A nanobody against an AsnC family transcriptional regulator

A lone lysine stands out in this site, the only positive charge among several glutamates, an aspartate and a spread of nonpolar side chains. The site is built from helices and loops of the target, an AsnC family transcriptional regulator from the Terrabacteria group.

Target sequence, possibly one domain of the protein: MITAFVMIQARRELIPETGEAIAELPGVAEVYSVTGEWDLIALLRLTDFEQLDDVVTMGLRKMPGVERTQTFLAFRAYPKKLLEQGFGLGSEAIE

Starting nanobody (VHH): EVQLLESGGGEVQPGGSLRLSCAASGFTYRTLFESWYRQAPGKQREWVSIITQRGTTLYAESVKGRFTISRDNAKNTLYLQMSSLRAEDTAVYYCARLELLGSSPFGPLYLYWGQGTLVTVKP

Residues are numbered sequentially along each chain, without an antibody numbering scheme. All structures and binding outcomes here are computed predictions, not measurements. Each mutant is made from the working design, the best binder so far, and is compared with it. At first this is the starting nanobody, which cannot be placed reliably on the target.

Mutant 1. L32G in CDR1 and L111I in CDR3 replace two leucines whose contacts are unknown. Predicted binding moves downward, and both substitutions are dropped. Glycine removes a side chain and isoleucine moves a branch closer to the backbone, but without a dependable pose neither can be blamed.

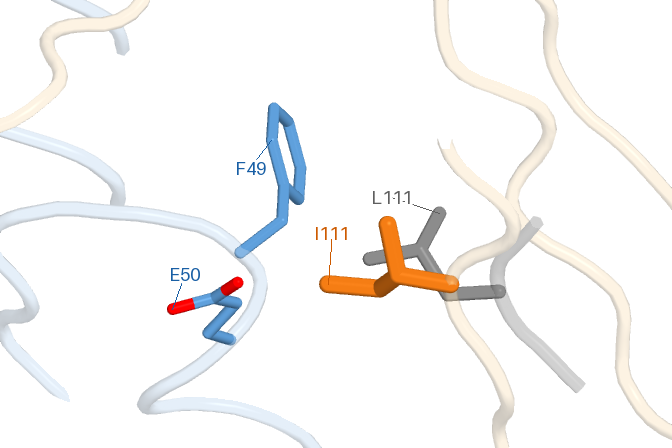
L111I near target Phe49 and Glu50, with the old binder laid onto the new pose; the old side chain is gray, the new one orange and the target's residues blue. These views use one predicted model apiece and draw its polar contacts as dashes; a bond that most other predictions lack is treated as absent in the text.

Mutant 2. L100Q and L109E make two CDR3 leucines polar, neither with a known partner. The modelled complex is likely looser than with the working design. Its placement remains uncertain, so lost nonpolar surface and an added negative charge against an acidic site are only possible causes.

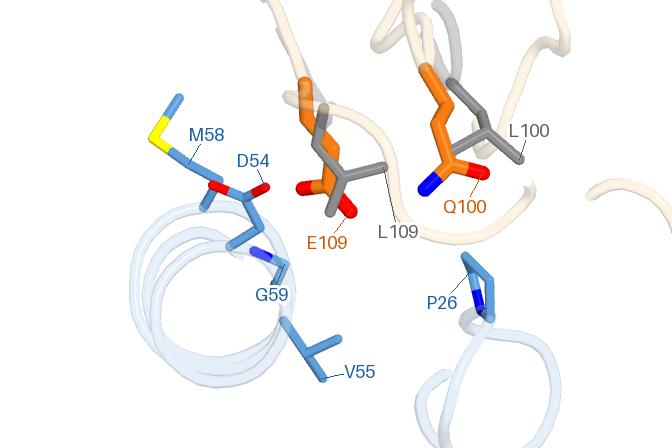
L109E and L100Q with target Pro26, Asp54, Val55, Met58 and Gly59.

Mutant 3. L100R alone puts a long, positive side chain in place of the binder's Leu100, whose contacts are undefined. If tested, it is expected to fall behind the working design. No clear binding mode emerges, and a positive charge here seems insufficient to exploit the target's acidity.

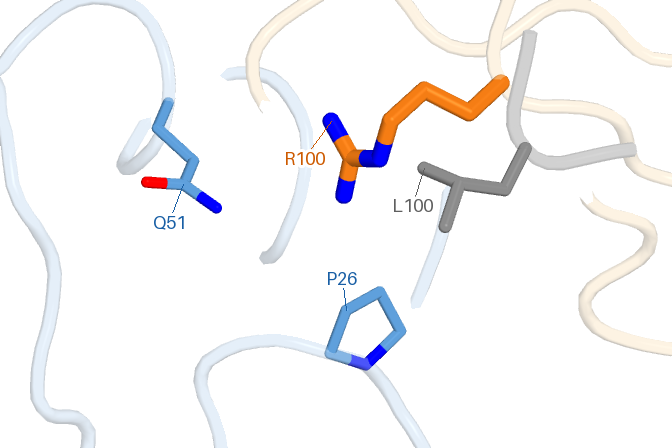
L100R with target Pro26 and Gln51.

Mutant 4. F33T removes an aromatic ring from CDR1, and Q53H brings an imidazole into CDR2. Neither old residue has assignable contacts. The predicted direction for binding is downward. The mutant also lacks a trustworthy pose, which leaves the loss unexplained.

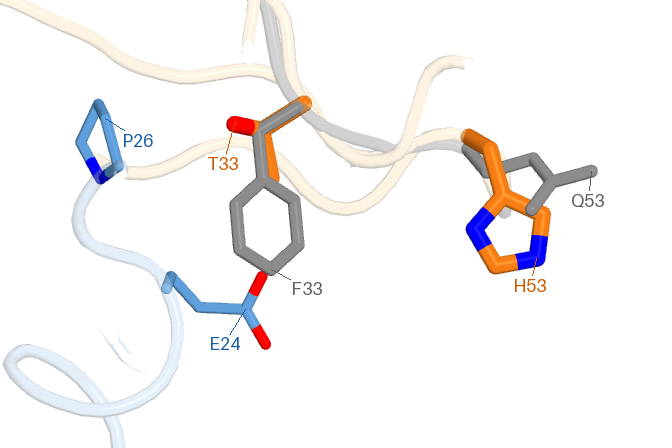
F33T and Q53H near target Glu24 and Pro26, with the old binder laid onto the new pose.

Mutant 5. R54K and T56H alter two CDR2 residues with no established partners. The complex is predicted to be looser than with the working design. Lysine keeps the charge while histidine adds bulk, but the geometry is too uncertain to show which matters.

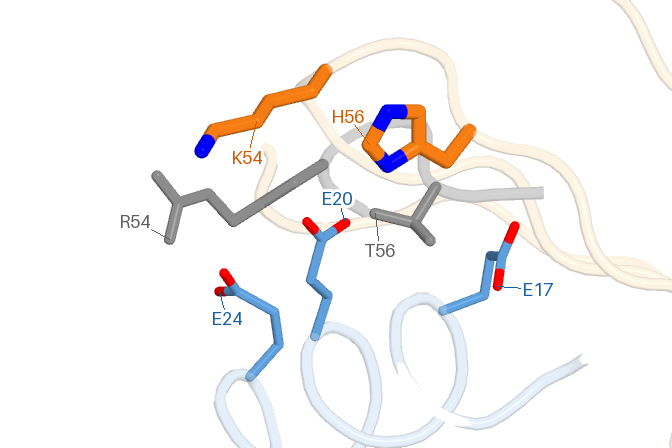
T56H and R54K with target Glu17, Glu20 and Glu24.

Mutant 6. Y59D in CDR2 and F106P in CDR3 remove two aromatic side chains whose contacts are unresolved. By prediction, this mutant should come out behind, so the starting nanobody remains the working design. There is no reliable interface from which to read a cause.

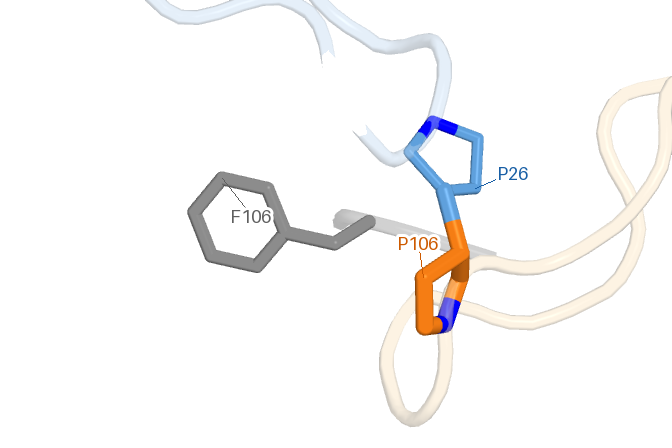
F106P near target Pro26, with the old binder superposed on the new pose.

Mutant 7. L111W exchanges a CDR3 leucine of unknown contacts for tryptophan. Predicted binding moves sharply upward, and this becomes the working design. The nanobody now takes a defined position, with Trp111 hydrogen bonding to the backbone of target Met58 and lying against target Lys62. The indole probably suits this spot because it offers both an NH for a backbone carbonyl and a broad face for the lysine chain. Leucine and isoleucine offer neither.

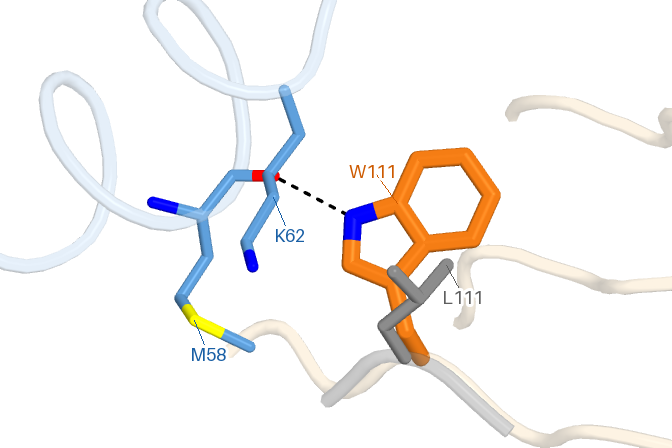
L111W with target Met58 and Lys62.

Mutant 8. F33W enlarges a CDR1 ring that rests on target Ala21, Leu25 and Met63, while T57I changes a CDR2 residue that grazes target Glu17. The modelled complex is likely tighter than with the working design, and both substitutions are carried forward. Trp33 keeps the old contacts, reaches target Gly59 and hydrogen bonds to the backbone of target Ala21. Ile57 still only skims the surface. Fuller packing and the new bond make tryptophan a plausible source of the gain, although the two substitutions are not separated.

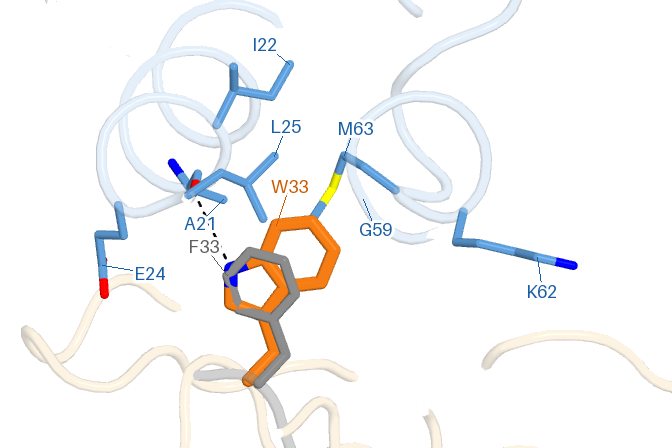
F33W among target Ala21, Ile22, Leu25, Gly59 and Met63.

Mutant 9. T56V replaces a CDR2 threonine that lies against target Glu17 and Glu20 and hydrogen bonds to the latter. In a test it is expected to finish about level with the working design, and it is not kept. Valine, nearly the same shape, retains the packing and loses the bond. That bond may be worth little, perhaps because water serves the glutamate equally well.

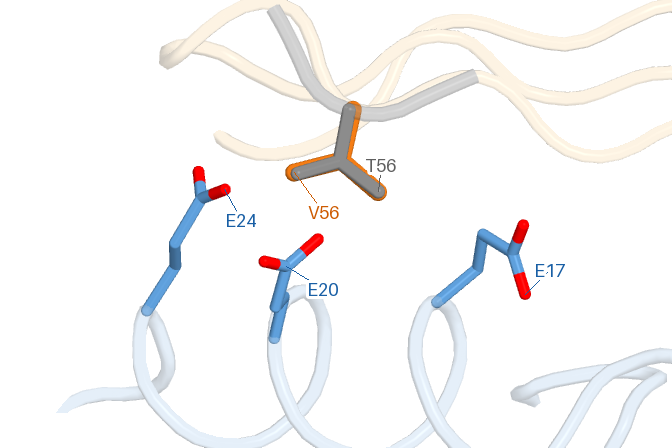
T56V with target Glu17, Glu20 and Glu24.

Mutant 10. I50L changes a CDR2 residue resting on target Pro64, and F106P removes a CDR3 ring that contacts target Gly27, Thr47 and Gln51. The computed direction for binding is upward, and both join the working design. Leu50 stays on the same proline, while Pro106 gives up the ring's packing and makes a backbone hydrogen bond to target Gln51. Proline may hold the loop in a useful shape, or leucine may fit better; neither is isolated. F106P also appears in the unsuccessful mutant 6, but with another companion and in a binder lacking both new tryptophans.

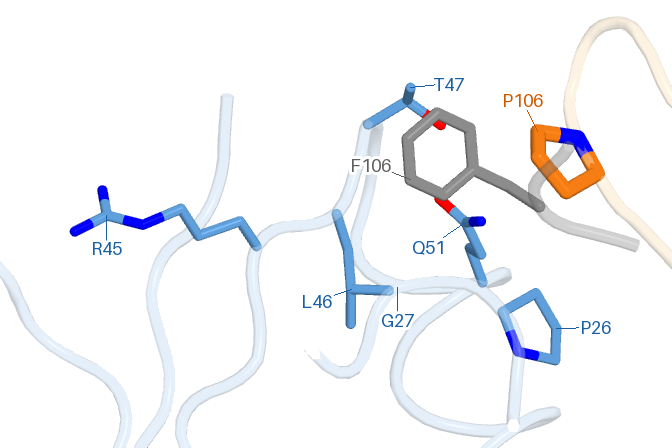
F106P with target Pro26, Gly27, Thr47 and Gln51.

Mutant 11. T52H and R54K alter the CDR2 residues around target Glu24. The binder's Thr52 hydrogen bonds to this glutamate and packs against it and target Ala21, while its Arg54 lies along the glutamate and makes a backbone hydrogen bond to it. The complex is predicted to be far looser than with the working design. The nanobody can no longer be placed with confidence. Histidine may be too large for the threonine's place, though this pair alone cannot assign the loss.

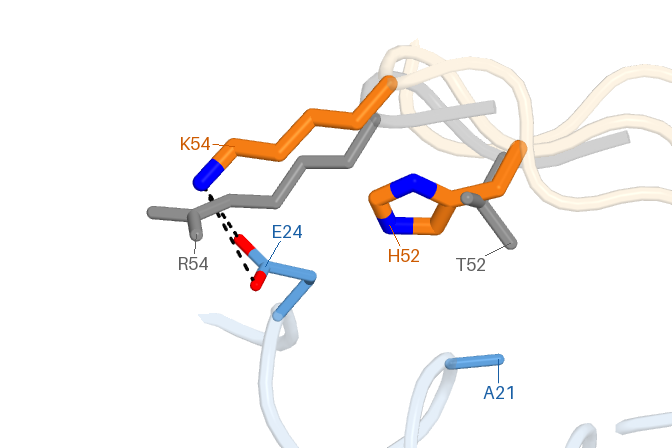
T52H and R54K with target Ala21 and Glu24.

Mutant 12. R54K and T56V replace the arginine lying on target Glu24 and the threonine contacting target Glu17 and Glu20. If tested, the pair is expected to run roughly even with the working design, which stays unchanged. Lys54 reproduces the arginine's packing and backbone bond, and Val56 again packs without a hydrogen bond. Since lysine is tolerated here, T52H becomes the likely cause of the loss in mutant 11.

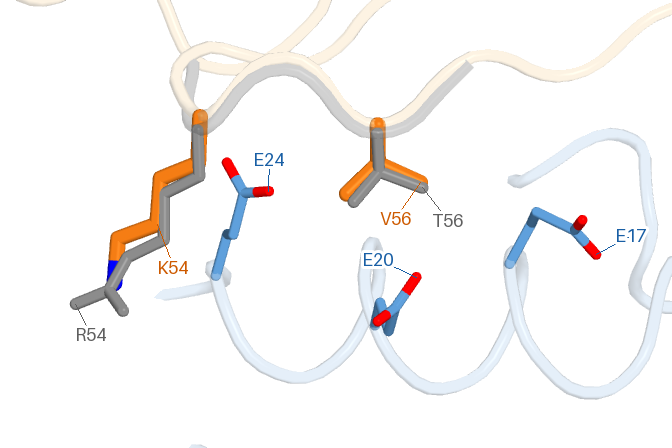
T56V and R54K with target Glu17, Glu20 and Glu24.

Mutant 13. P108K puts a positive charge in place of a CDR3 proline that just brushes target Asp54. Predicted binding shows no clear movement, and the proline stays. Lys108 makes only glancing contact with target Glu50 and Asp54, while the binder's Pro106 trades its hydrogen bond to target Gln51 for packing. The lysine probably remains too exposed to water to profit from the nearby acids.

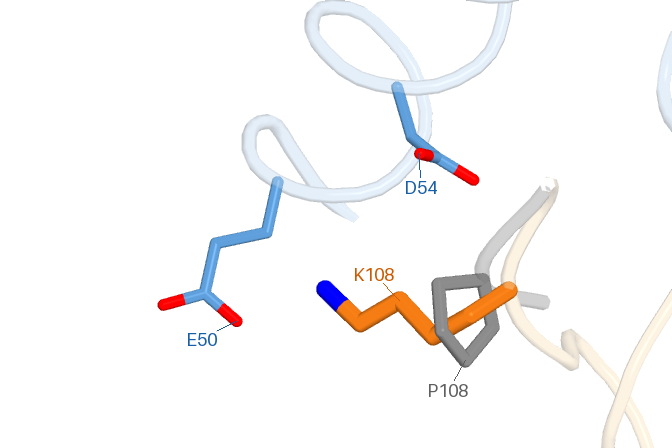
P108K with target Glu50 and Asp54.

Mutant 14. W33N and W111I replace both introduced tryptophans. Trp33 covers target Ala21, Leu25, Gly59 and Met63, Trp111 rests on target Lys62, and each hydrogen bonds to the target's backbone. The modelled complex is likely looser than with the working design. Asn33 scarcely reaches target Met63, and Ile111 packs against target Met58 and Lys62 with no hydrogen bond. The binder's Leu32 settles onto target Pro26, which apparently does not make up for the lost ring surface and backbone bonds.

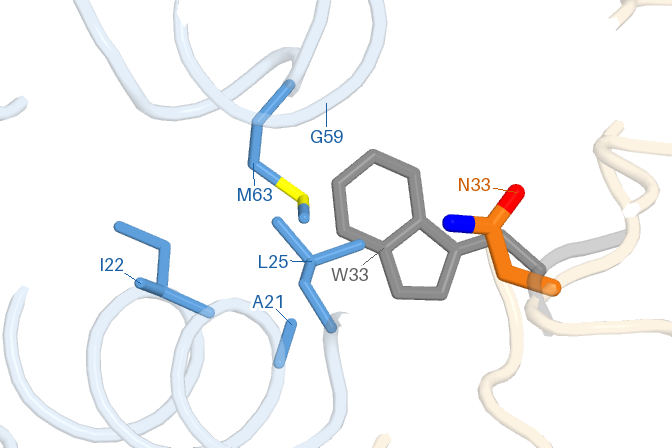
W33N among target Ala21, Ile22, Leu25, Gly59 and Met63.

Mutant 15. W33S removes the indole from the patch around target Ala21 and Met63. With it, L109I reshapes a CDR3 leucine that contacts target Pro26, Asp54 and Met58 and makes a backbone hydrogen bond to the aspartate. By prediction, the mutant should finish far behind the working design. Ser33 finds no lasting partner, and Ile109 loses the packing on the aspartate but keeps the rest. The binder's Leu32 again meets target Pro26. An emptied nonpolar patch is a likely cause, since every mutant with a small polar residue at binder position 33 fares worse, but isoleucine may share the blame.

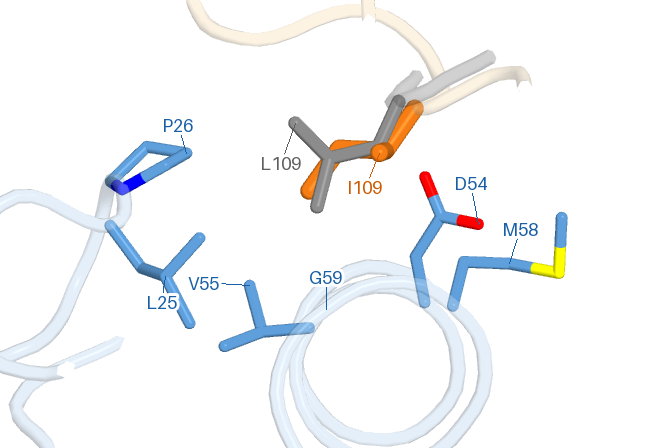
L109I with target Leu25, Pro26, Asp54, Val55 and Met58.

Mutant 16. T52N and R54Y replace the threonine touching target Ala21 and Glu24 and the arginine lying along that glutamate, both hydrogen bonded to it. Predicted binding moves steeply downward, and no dependable pose survives. As with mutant 11, the result suggests that binder position 52 needs threonine's compact shape and hydroxyl, although the tyrosine's bulk and lack of charge could also contribute.

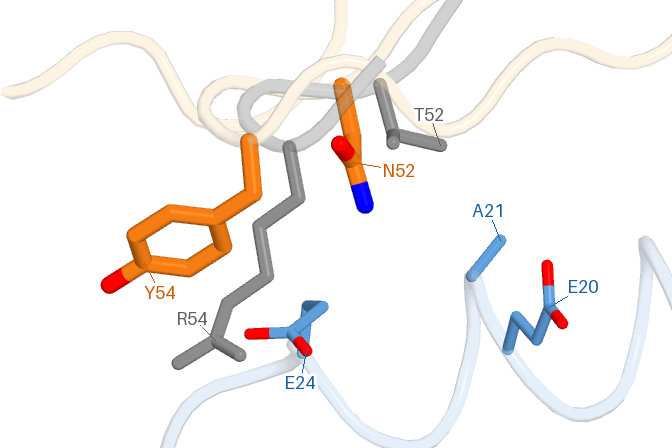
T52N and R54Y with target Glu20, Ala21 and Glu24.

Mutant 17. L32K changes a CDR1 leucine in light contact with target Glu24, Leu25 and Pro26, and P108A changes the proline that grazes target Asp54. The complex is predicted to be much looser than with the working design. The nanobody adopts a different pose, with Ala108 against target Met58 and Lys32 holding no steady contact. The slight original contacts do not explain so large a loss. Leucine may help support the binder's loops, but that is conjecture.

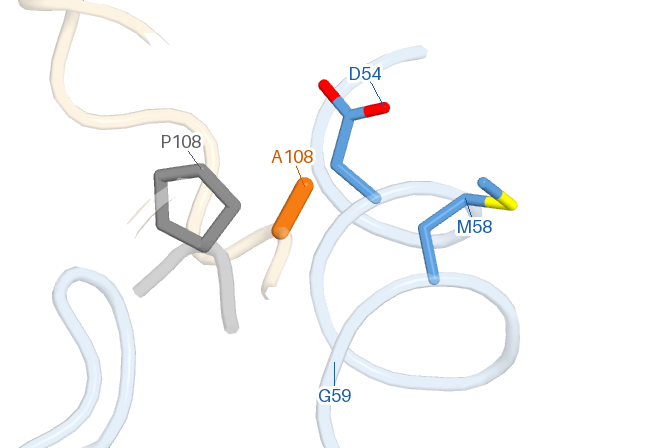
P108A near target Asp54, Met58 and Gly59, with the old binder laid onto the new pose.

Mutant 18. T56V is made alone again, now in the presence of the binder's Leu50 and Pro106, replacing the threonine that touches target Glu17 and hydrogen bonds to target Glu20. If tested, it is expected to come out about level with the working design, and it is not adopted. Valine still packs against both glutamates, supporting the inference that the hydroxyl is dispensable.

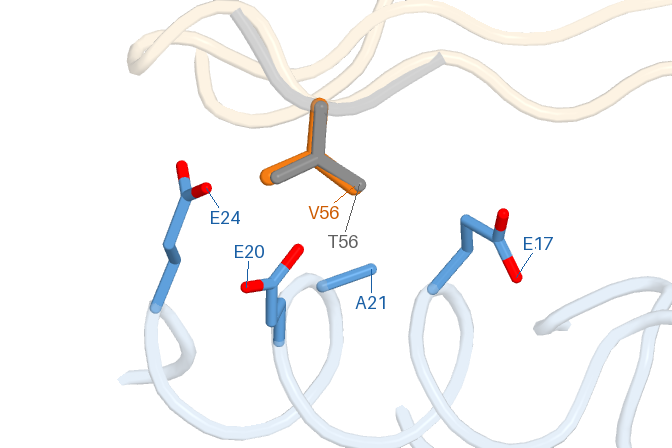
T56V with target Glu17, Glu20, Ala21 and Glu24.

The best design overall is mutant 10, which carries F33W, I50L, T57I, F106P and L111W. It is predicted to bind far better than the starting nanobody, and its interface is modelled with confidence.

Final sequence: EVQLLESGGGEVQPGGSLRLSCAASGFTYRTLWESWYRQAPGKQREWVSLITQRGTILYAESVKGRFTISRDNAKNTLYLQMSSLRAEDTAVYYCARLELLGSSPPGPLYWYWGQGTLVTVKP

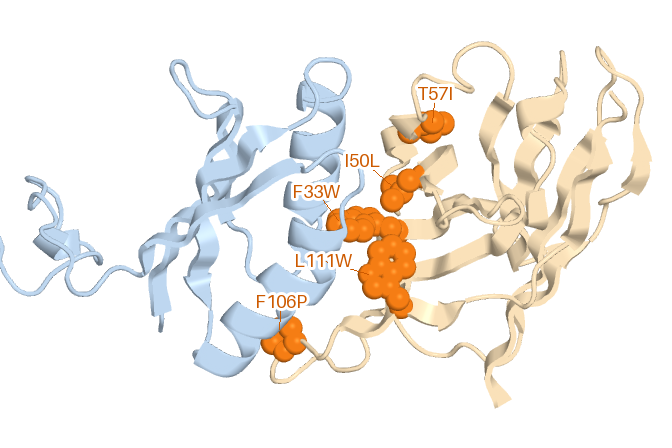
The whole final complex, with the target pale blue, the binder pale orange and the side chains that differ from the start as orange spheres.

Against this target, the predictions favor large rings that combine packing with a hydrogen bond to the target's backbone. Tryptophan at binder position 111, beside target Met58 and Lys62, has the clearest support. Tryptophan at binder position 33, over target Ala21, Leu25, Gly59 and Met63, is favored consistently, though only in paired substitutions.

In CDR2, the predictions favor keeping Thr52 and the backbone hydrogen bonds of Gln53 and Arg54, all directed at target Glu24. Binder position 54 accepts lysine, and position 56 accepts valine. Nonpolar binder residues complete the modelled interface: Trp47 and Leu50 on target Pro64, Leu58 on target Leu14, Glu17 and Met63, and Leu100 and Leu109 on target Pro26. The binder's Pro106 and Leu109 add backbone hydrogen bonds to target Gln51 and Asp54, respectively.

The predictions disfavor mutants that put a small polar residue at binder position 33, enlarge Thr52, or replace the leucines at 32, 100 and 109 with polar or charged residues. Although the site is acidic, no mutant that adds a positive charge improves predicted binding. Close packing and well placed hydrogen bonds appear to count for more.